The target is a zinc finger domain-containing protein from Eubacteriales, and the sequence used here may be a single domain of it. The site combines largely polar loops with a neighbouring helical surface, and the binder is an antibody Fv.

Target sequence: MDQVVFCQSCGMPLESDDVKGTEKDGSKSECYCSYCYQNGGFTQDITMDEMIEINLNYLDEWNKGAEQKVTVEQAREQLRQFLPTLKRWQP

Starting Fv: VH: QVQLVQSGAEVKKPGSSVKVSCKASGYDKTRYNIHWVRQAPGQGLEWIGYIRRKDGYTEYNQKFKDKATITADESTNTAYMELSSLRSEDTAVYYCARGGLAFDYWGQGTLVTVSS VL: DIQMTQSPSTLSASVGDRVTITCSASSSVRYLHWYQQKPGKAPKLLIYTFNKLQSGVPARFSGSGSGTEFTLTISSLQPDDFATYYCHQSNGGRHTFGQGTKVEVK

The predicted pose of the binder on its target:
Amino acid sequence: MDQVVFCQSCGMPLESDDVKGTEKDGSKSECYCSYCYQNGGFTQDITMDEMIEINLNYLDEWNKGAEQKVTVEQAREQLRQFLPTLKRWQP
Amino acid sequence: QVQLVQSGAEVKKPGSSVKVSCKASGYDKTRYNIHWVRQAPGQGLEWIGYIRRKDGYTEYNQKFKDKATITADESTNTAYMELSSLRSEDTAVYYCARGGLAFDYWGQGTLVTVSS
Amino acid sequence: DIQMTQSPSTLSASVGDRVTITCSASSSVRYLHWYQQKPGKAPKLLIYTFNKLQSGVPARFSGSGSGTEFTLTISSLQPDDFATYYCHQSNGGRHTFGQGTKVEVK
């Protein structure tokens, strides 16, 4: 029943208030992590393709526990499908 | 083409202030943060702070929060940094830089010299 | 804020040498970048996000590392590569540079 809530910018899990960003009034964001979002706006003005390449830096960690390891290009394609579903990257 | 053009060198007396400008062109002026970076003679780079162009939010290195004030004029696509209560230790080259993920474009630098 | 320490502070090398510069962080870094600076000029971005080569930068430059330890490598030093190099971390809208590594002629 419980769903993991993901940062709507980078896709990291929002598992505690410690990793949540801040809205303009200082309250915790329910949508974005602290690395991506502060005071009601994004900390970095980057493209979705740049965010995909950032996520690929963690591929080795993703592959350590997996029964089926993915290549960089397979992971890039999975991210090209996933990131457009996040609010930041939608029109 | 992307350009950041800074105002010219300044010679100032202790206790005065200076305002350095950084005019940006060649990209979407509402989308990129402008950062300020200092380099004292013979020293390394120090991040001062940035302004988020979309909404005017500023963030500062704690070291500079009582020294520097960063502003922007969106109609002229120009960011400013004012340094107050100048001391000889404030003598440095001050750079502006465009801040997407990393600092990919830099201004040419503005030398501020503070001497009695 | 995260402290960034570069090693060595100065490095003497000859054309053709493999040059390695390290950058150590006081805690885990979200993003790590490398810049080259020549006297009287603004810094130039070489590597962004740990290991991504900026457009127009020669392939002899590479970045590696994760967590708190990072390396810039020049596989075969060229005359144009004598310069000062800086690492830069960015984390949630806050930024820190390493103190720099000067690469000079042996």

All structures and effects on binding described here are computed predictions, and none has been measured. Numbering runs sequentially along each chain and follows no antibody scheme. Binder residues are marked heavy or light.

The target loops contribute C10, M12, K24, S34, Y35 and the stretch from Q38 to I46, while the helical surface presents E50, E53, I54, N57 and Y58. Each mutant is made from and compared with the baseline, the best design so far, which is initially the starting Fv.

The first mutant combines heavy Y32V, heavy Y57S and heavy G100P, and it ranks far lower than the baseline. Before the changes, heavy Y57 rests against target N39, heavy Y32 grazes target D45, and heavy G100 lies lightly against target Q44, D45 and I46. The mutant cannot be placed reliably on the target, so its contacts are unknown. Losing the aromatic rings or stiffening CDR-H3 with proline could each be responsible.

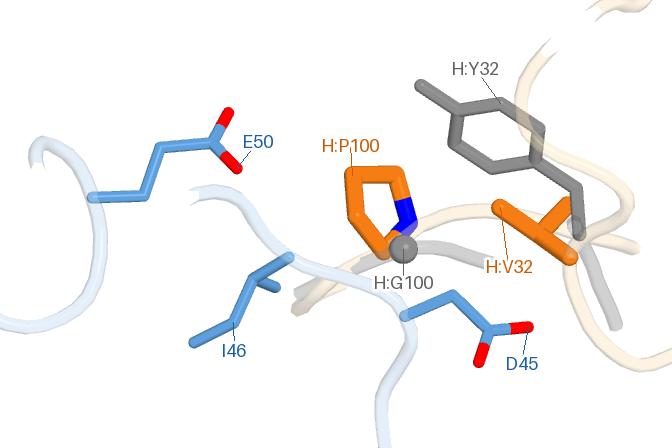
Heavy G100P and Y32V beside target D45, I46 and E50, with old side chains in gray, new ones in orange and target residues in blue. Here and below, any dashes link polar atoms that lie close in one sampled model; the text follows the consensus of the predictions, so the two can differ.

With heavy G100E alone, computed binding drops sharply. The glycine skims target Q44, D45 and I46, whereas the glutamate mutant yields no dependable complex. A side chain here may crowd the target loop or alter the shape of CDR-H3, and a negative charge beside target D45 could add repulsion.

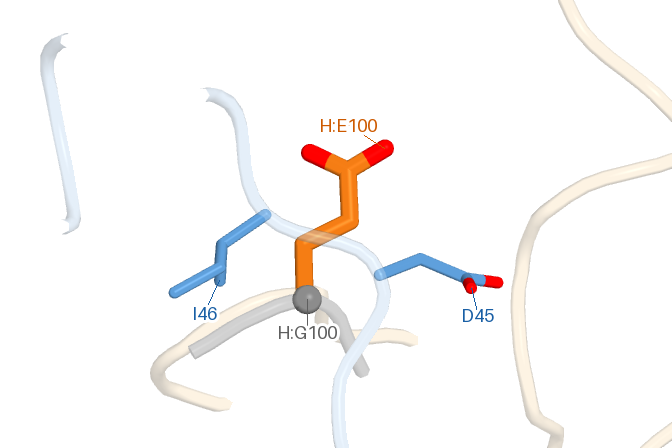
Heavy G100E with target D45 and I46.

Heavy R31K makes the Fv much less likely to bind, by the model. The CDR-H1 arginine lies against target D45 and forms a salt bridge with it, but with lysine the binding arrangement is uncertain. Lysine keeps the charge while lacking arginine's reach and flat guanidinium group, so positive charge alone appears insufficient to replace it in this baseline.

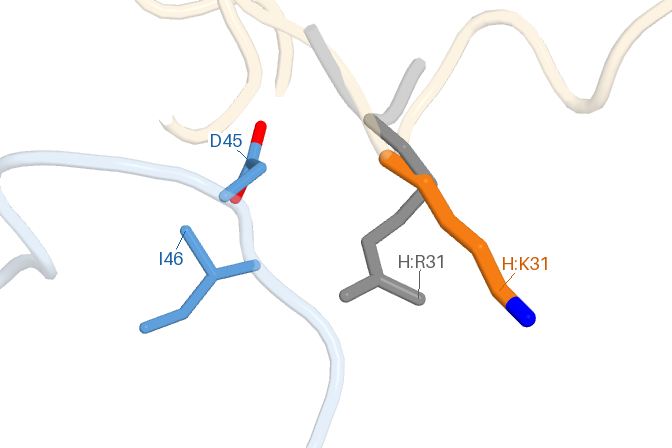
Heavy R31K with target D45 and I46.

The modelled interface improves with light Y31L. The CDR-L1 tyrosine contacts target Q44 and I54, while leucine keeps only the contact with I54, a natural partner for an aliphatic side chain. Elsewhere, light R30 gains a hydrogen bond to target Q44, and heavy R52 gains one to the backbone of target F42. The smaller residue may let the target loop settle differently against the Fv. This mutant becomes the baseline.

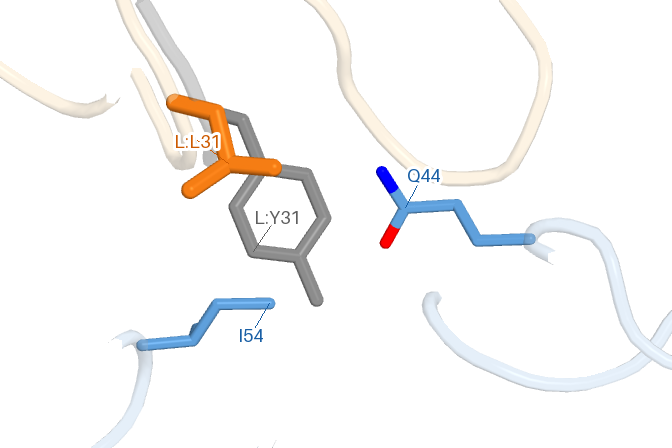
Light Y31L with target Q44 and I54.

When heavy N33I and light G93S are introduced together, the modelled interaction gets stronger. Heavy N33 offers a hydrogen bond to the backbone of target T43. The isoleucine instead lies along target T43, Q44 and D45 and bonds to D45 through its own backbone, suggesting that a compact nonpolar group fits the carbon surfaces of this polar loop. Light S93, in CDR-L3, only brushes target Q38 and T43, much as the glycine brushes T43.

The contacts point toward the isoleucine, although the pairing prevents assigning credit. The salt bridge between heavy R31 and target D45 disappears, so it seems dispensable in this setting. Both changes are carried forward.

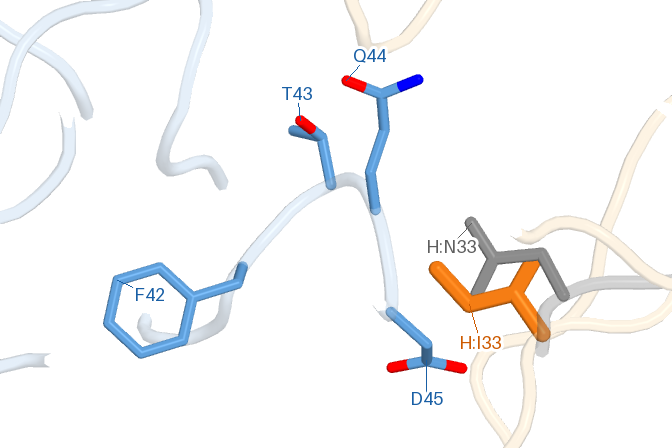
Heavy N33I with target F42, T43, Q44 and D45.

A mutant carrying heavy R31I, heavy Y50F and light L31Y ranks higher than the baseline. In CDR-H2, heavy F50 sits against target T43, which the tyrosine scarcely meets, perhaps because removing the hydroxyl lets the ring approach. Heavy I31 has only a marginal contact with target D45, like the arginine it replaces. The restored light Y31 keeps the contact with target I54, while light R30 loses its hydrogen bond to target Q44.

Further away, heavy D55 gains a salt bridge with target K24, and heavy R98 and the backbone of heavy G99 gain hydrogen bonds to the backbone of target D45. No change is isolated, so the result does not show that tyrosine is preferable to leucine at light 31. All three changes enter the baseline.

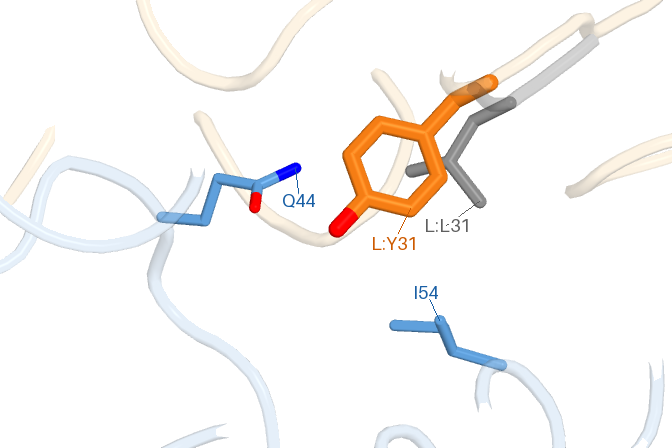
Light L31Y with target Q44 and I54.

On introducing heavy I33W, the modelled interface deteriorates severely. Isoleucine fits along target T43, Q44 and D45 and makes a backbone hydrogen bond to D45, whereas tryptophan gives no trustworthy placement. The indole is probably too large for this space, which implies that hydrophobicity alone is not enough.

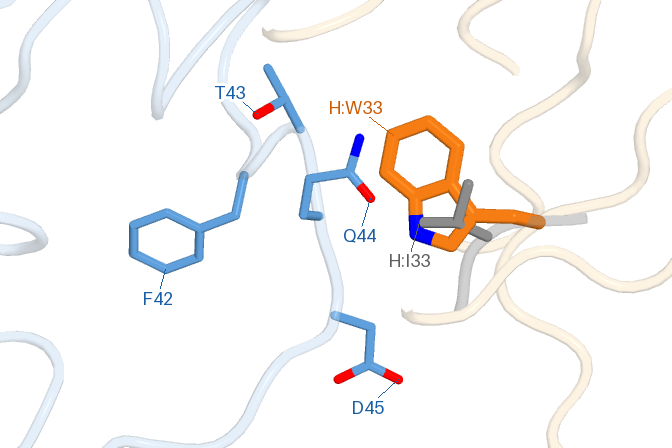
Heavy I33W with target F42, T43, Q44 and D45.

Light R30I leaves computed binding essentially unchanged. The arginine leans on target Y35 and hydrogen-bonds to target Y58. Isoleucine retains only the Y35 contact, and light N91 no longer rests on that ring. Neither the charge nor the hydrogen bond therefore seems essential at light 30. The baseline keeps its arginine.

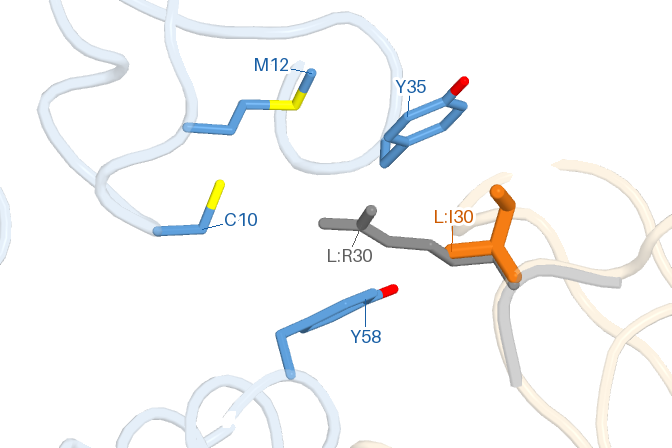
Light R30I with target C10, M12, Y35 and Y58.

The heavy G99Y mutant ranks far lower. Its backbone still pairs with that of target D45, the new ring meets target Q44, and the backbone of heavy G100 gains a hydrogen bond to the same glutamine. However, contact is lost between heavy F50 and target T43, heavy Y57 and target Q38, and light K52 and target E53. Bulk at this point in CDR-H3 appears to add local contacts at the expense of the wider fit.

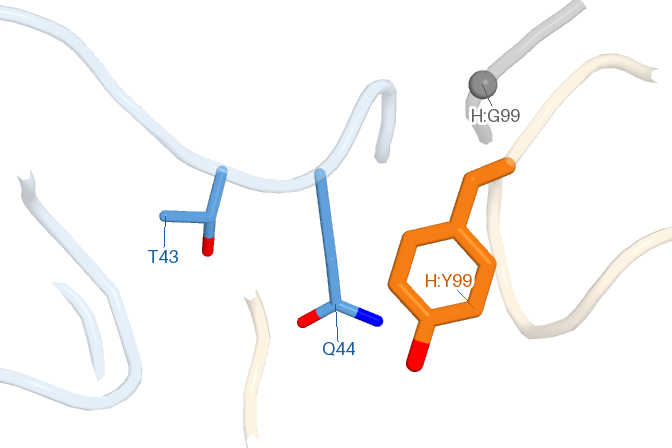
Heavy G99Y with target T43 and Q44.

With light T49S, the modelled interaction is about as strong as before. Threonine and serine at this CDR-L2 position both hydrogen-bond to target N57, and threonine's extra methyl group seems to contribute little. The change is not retained.

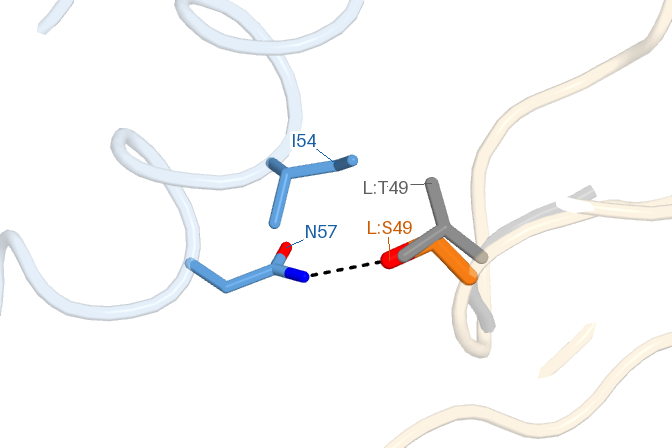
Light T49S with target I54 and N57.

Computed binding falls steeply with heavy G99D. The glycine's backbone hydrogen bond to target D45 is lost, and the aspartate makes only glancing contact with target T43, Q44 and D45. Light Y31 gains a hydrogen bond to target Q44, but heavy R98 loses its bond to target D45, and both the heavy F50 packing and the light G92 hydrogen bond at target T43 disappear. Repulsion from target D45 may contribute, although the result with neutral tyrosine suggests that lack of room is the shared problem.

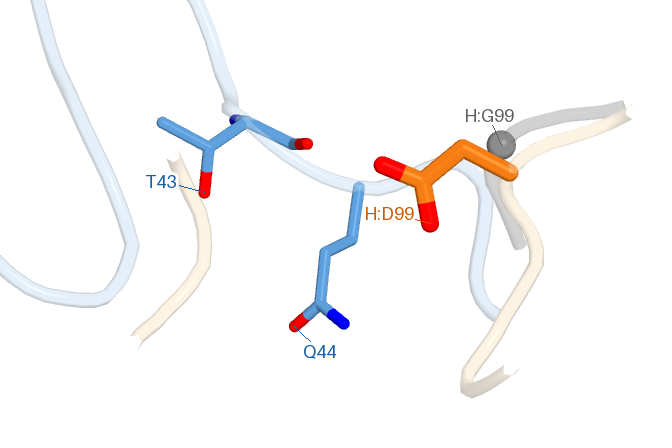
Heavy G99D with target T43 and Q44.

Together, heavy T30I, heavy R98V and heavy G100R make the modelled interaction much weaker. Heavy T30 grazes target D45 and heavy R98 bonds to its backbone, but neither replacement contacts the target consistently. Heavy R100 does more than the glycine, reaching target E50 to form a salt bridge and bonding through its backbone to target Q44.

CDR-H1 also engages differently. Heavy Y32 gains contacts with target F42, Q44 and D45, but heavy Y32 and I33 lose their backbone hydrogen bonds to target D45, and heavy I33 comes away from target Q44. The new salt bridge apparently cannot offset this disruption, for which no single change can be blamed.

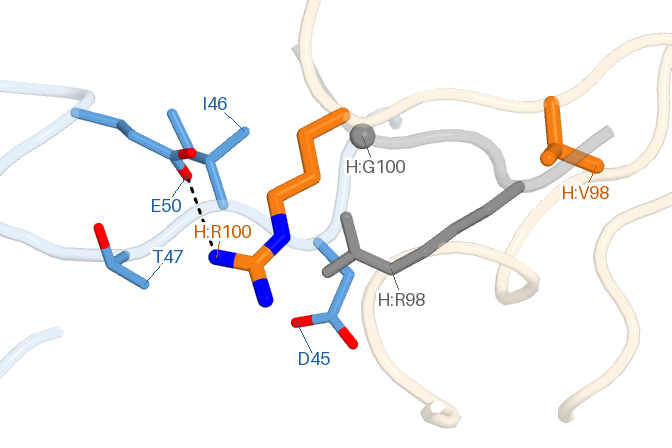
Heavy G100R and R98V with target D45, I46, T47 and E50.

By the model, the heavy I33R mutant is far less likely to bind. The close fit of isoleucine along target T43, Q44 and D45 gives way to a complex too uncertain to interpret. Arginine and tryptophan differ in chemistry but are both large, while the smaller asparagine is accommodated, so a size limit is the simplest inference.

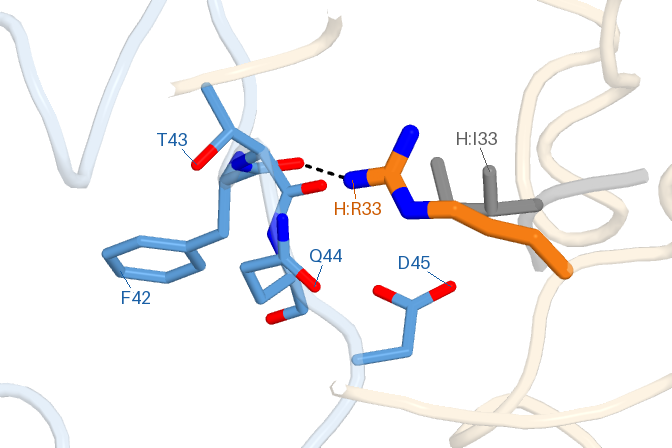
Heavy I33R with target F42, T43, Q44 and D45.

Combining heavy Y32R, heavy R52Q and heavy G99Y causes a marked deterioration of the modelled interface. Heavy R32 keeps the backbone hydrogen bond to target D45 and adds a salt bridge. In contrast, heavy Q52 only skims target G40, G41 and F42, where the arginine bonds to the backbone of target Q38, N39, G41 and F42. Glutamine is shorter and has fewer hydrogen-bond donors, which probably keeps it from spanning this loop.

Heavy Y99 again meets target Q44, while heavy I33, F50 and Y57 each lose some packing. Because heavy G99Y is very damaging alone, the effects of its companions remain unresolved.

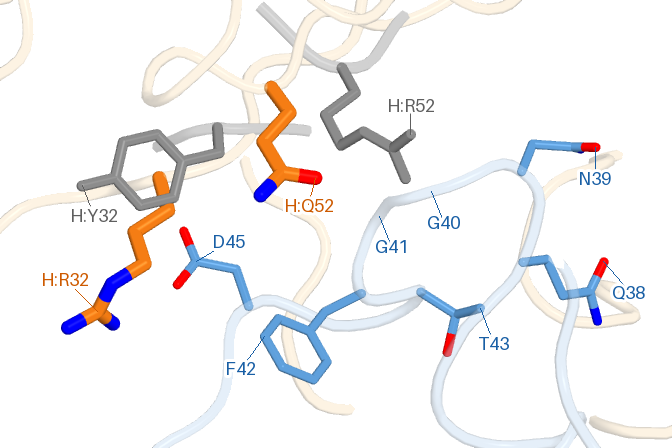
Heavy R52Q and Y32R with target Q38 through T43 and D45.

The mutant with heavy Y57D, heavy G99A and light Y31G ranks far below the baseline. Heavy Y57 covers target Q38 and N39, whereas aspartate contacts only N39, adding a hydrogen bond there. Heavy A99 preserves the backbone bond to target D45, but light G31 has no side chain to lay against target I54.

Heavy Y32 gains contact with target D45, yet heavy F50 loses its packing against target T43, and the hydrogen bonds from heavy R52 to target G41 and from light T49 to target N57 disappear. Reduced aromatic coverage and crowding by the alanine methyl group are both plausible causes.

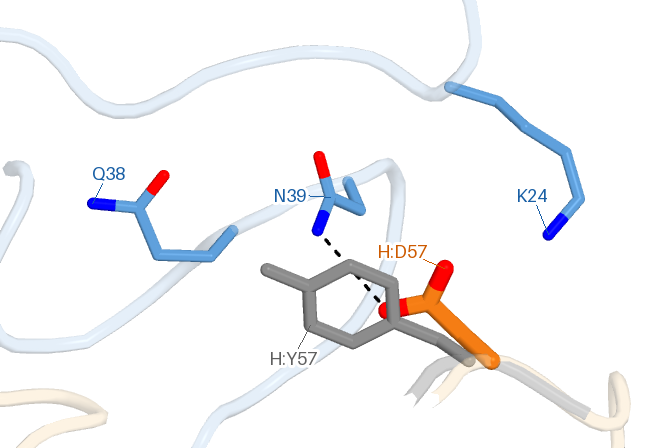
Heavy Y57D with target K24, Q38 and N39.

With heavy G100V and light G92S, computed binding goes down substantially. In the baseline, heavy G100 lies just against target Q44, D45 and I46, and the backbone of light G92 hydrogen-bonds to target T43. No reliable arrangement emerges for the mutant, so its contacts cannot explain the loss. Either glycine may provide needed space or flexibility, although only heavy G100 has also been changed on its own.

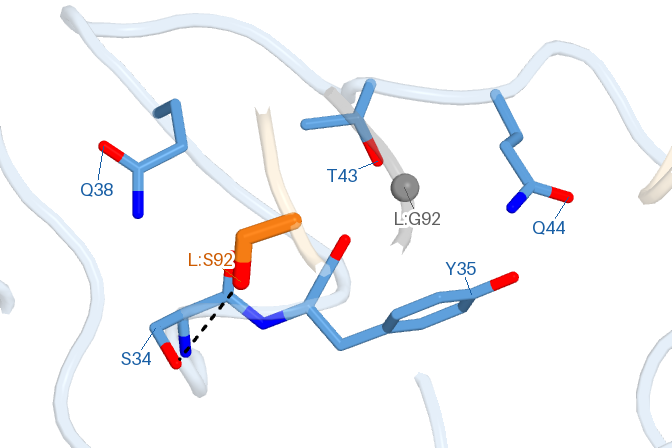
Light G92S with target S34, Y35, Q38, T43 and Q44.

The best design overall carries heavy R31I, heavy N33I, heavy Y50F and light G93S, with light 31 back at its original tyrosine. It ranks far higher than the starting Fv, and its interface is predicted with confidence.

Final Fv: VH: QVQLVQSGAEVKKPGSSVKVSCKASGYDKTIYIIHWVRQAPGQGLEWIGFIRRKDGYTEYNQKFKDKATITADESTNTAYMELSSLRSEDTAVYYCARGGLAFDYWGQGTLVTVSS VL: DIQMTQSPSTLSASVGDRVTITCSASSSVRYLHWYQQKPGKAPKLLIYTFNKLQSGVPARFSGSGSGTEFTLTISSLQPDDFATYYCHQSNGSRHTFGQGTKVEVK

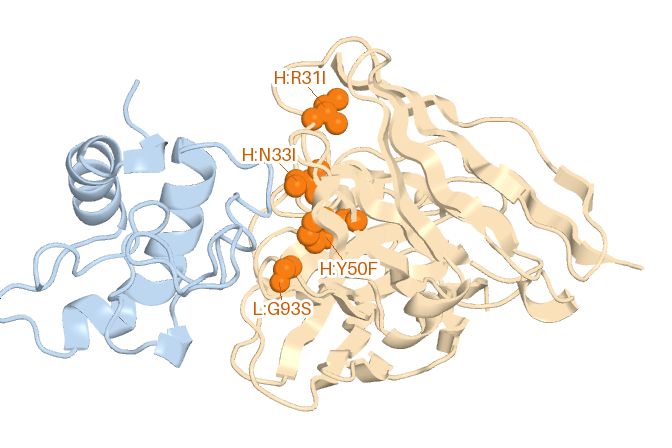
The whole final complex, with the target in pale blue, the binder in pale orange and the side chains that differ from the start as orange spheres.

The predictions favor a binder that follows the target loop from Q38 to I46 closely, relying heavily on hydrogen bonds that involve backbone atoms. Arginine at heavy 52 engages the backbone of target Q38, N39, G41 and F42, while heavy Y32, I33, R98 and G99 converge on target D45. The favored combination places a medium-sized aliphatic residue at heavy 33 and phenylalanine at heavy 50 against target T43, which light G92 and S93 also contact. An aromatic ring at heavy 57 covers target Q38 and N39, and an acidic residue at heavy 55 pairs with target K24.

Toward the helix, the preferred design has hydrophobic side chains at heavy 101 and light 31 against target I54. A small hydroxyl-bearing residue at light 49 joins light F50 and K52 around target N57, and either arginine or isoleucine at light 30 can cover target Y35. Several of these positions, including heavy 55 and 101 and light 50 and 52, are never varied, so their roles rest on modelled contacts alone.

Above all, the predictions favor keeping glycine at heavy 99 and 100 and avoiding large residues at heavy 33. They also argue against adding a salt bridge or an aromatic contact when it comes at the cost of the close fit along the target loop.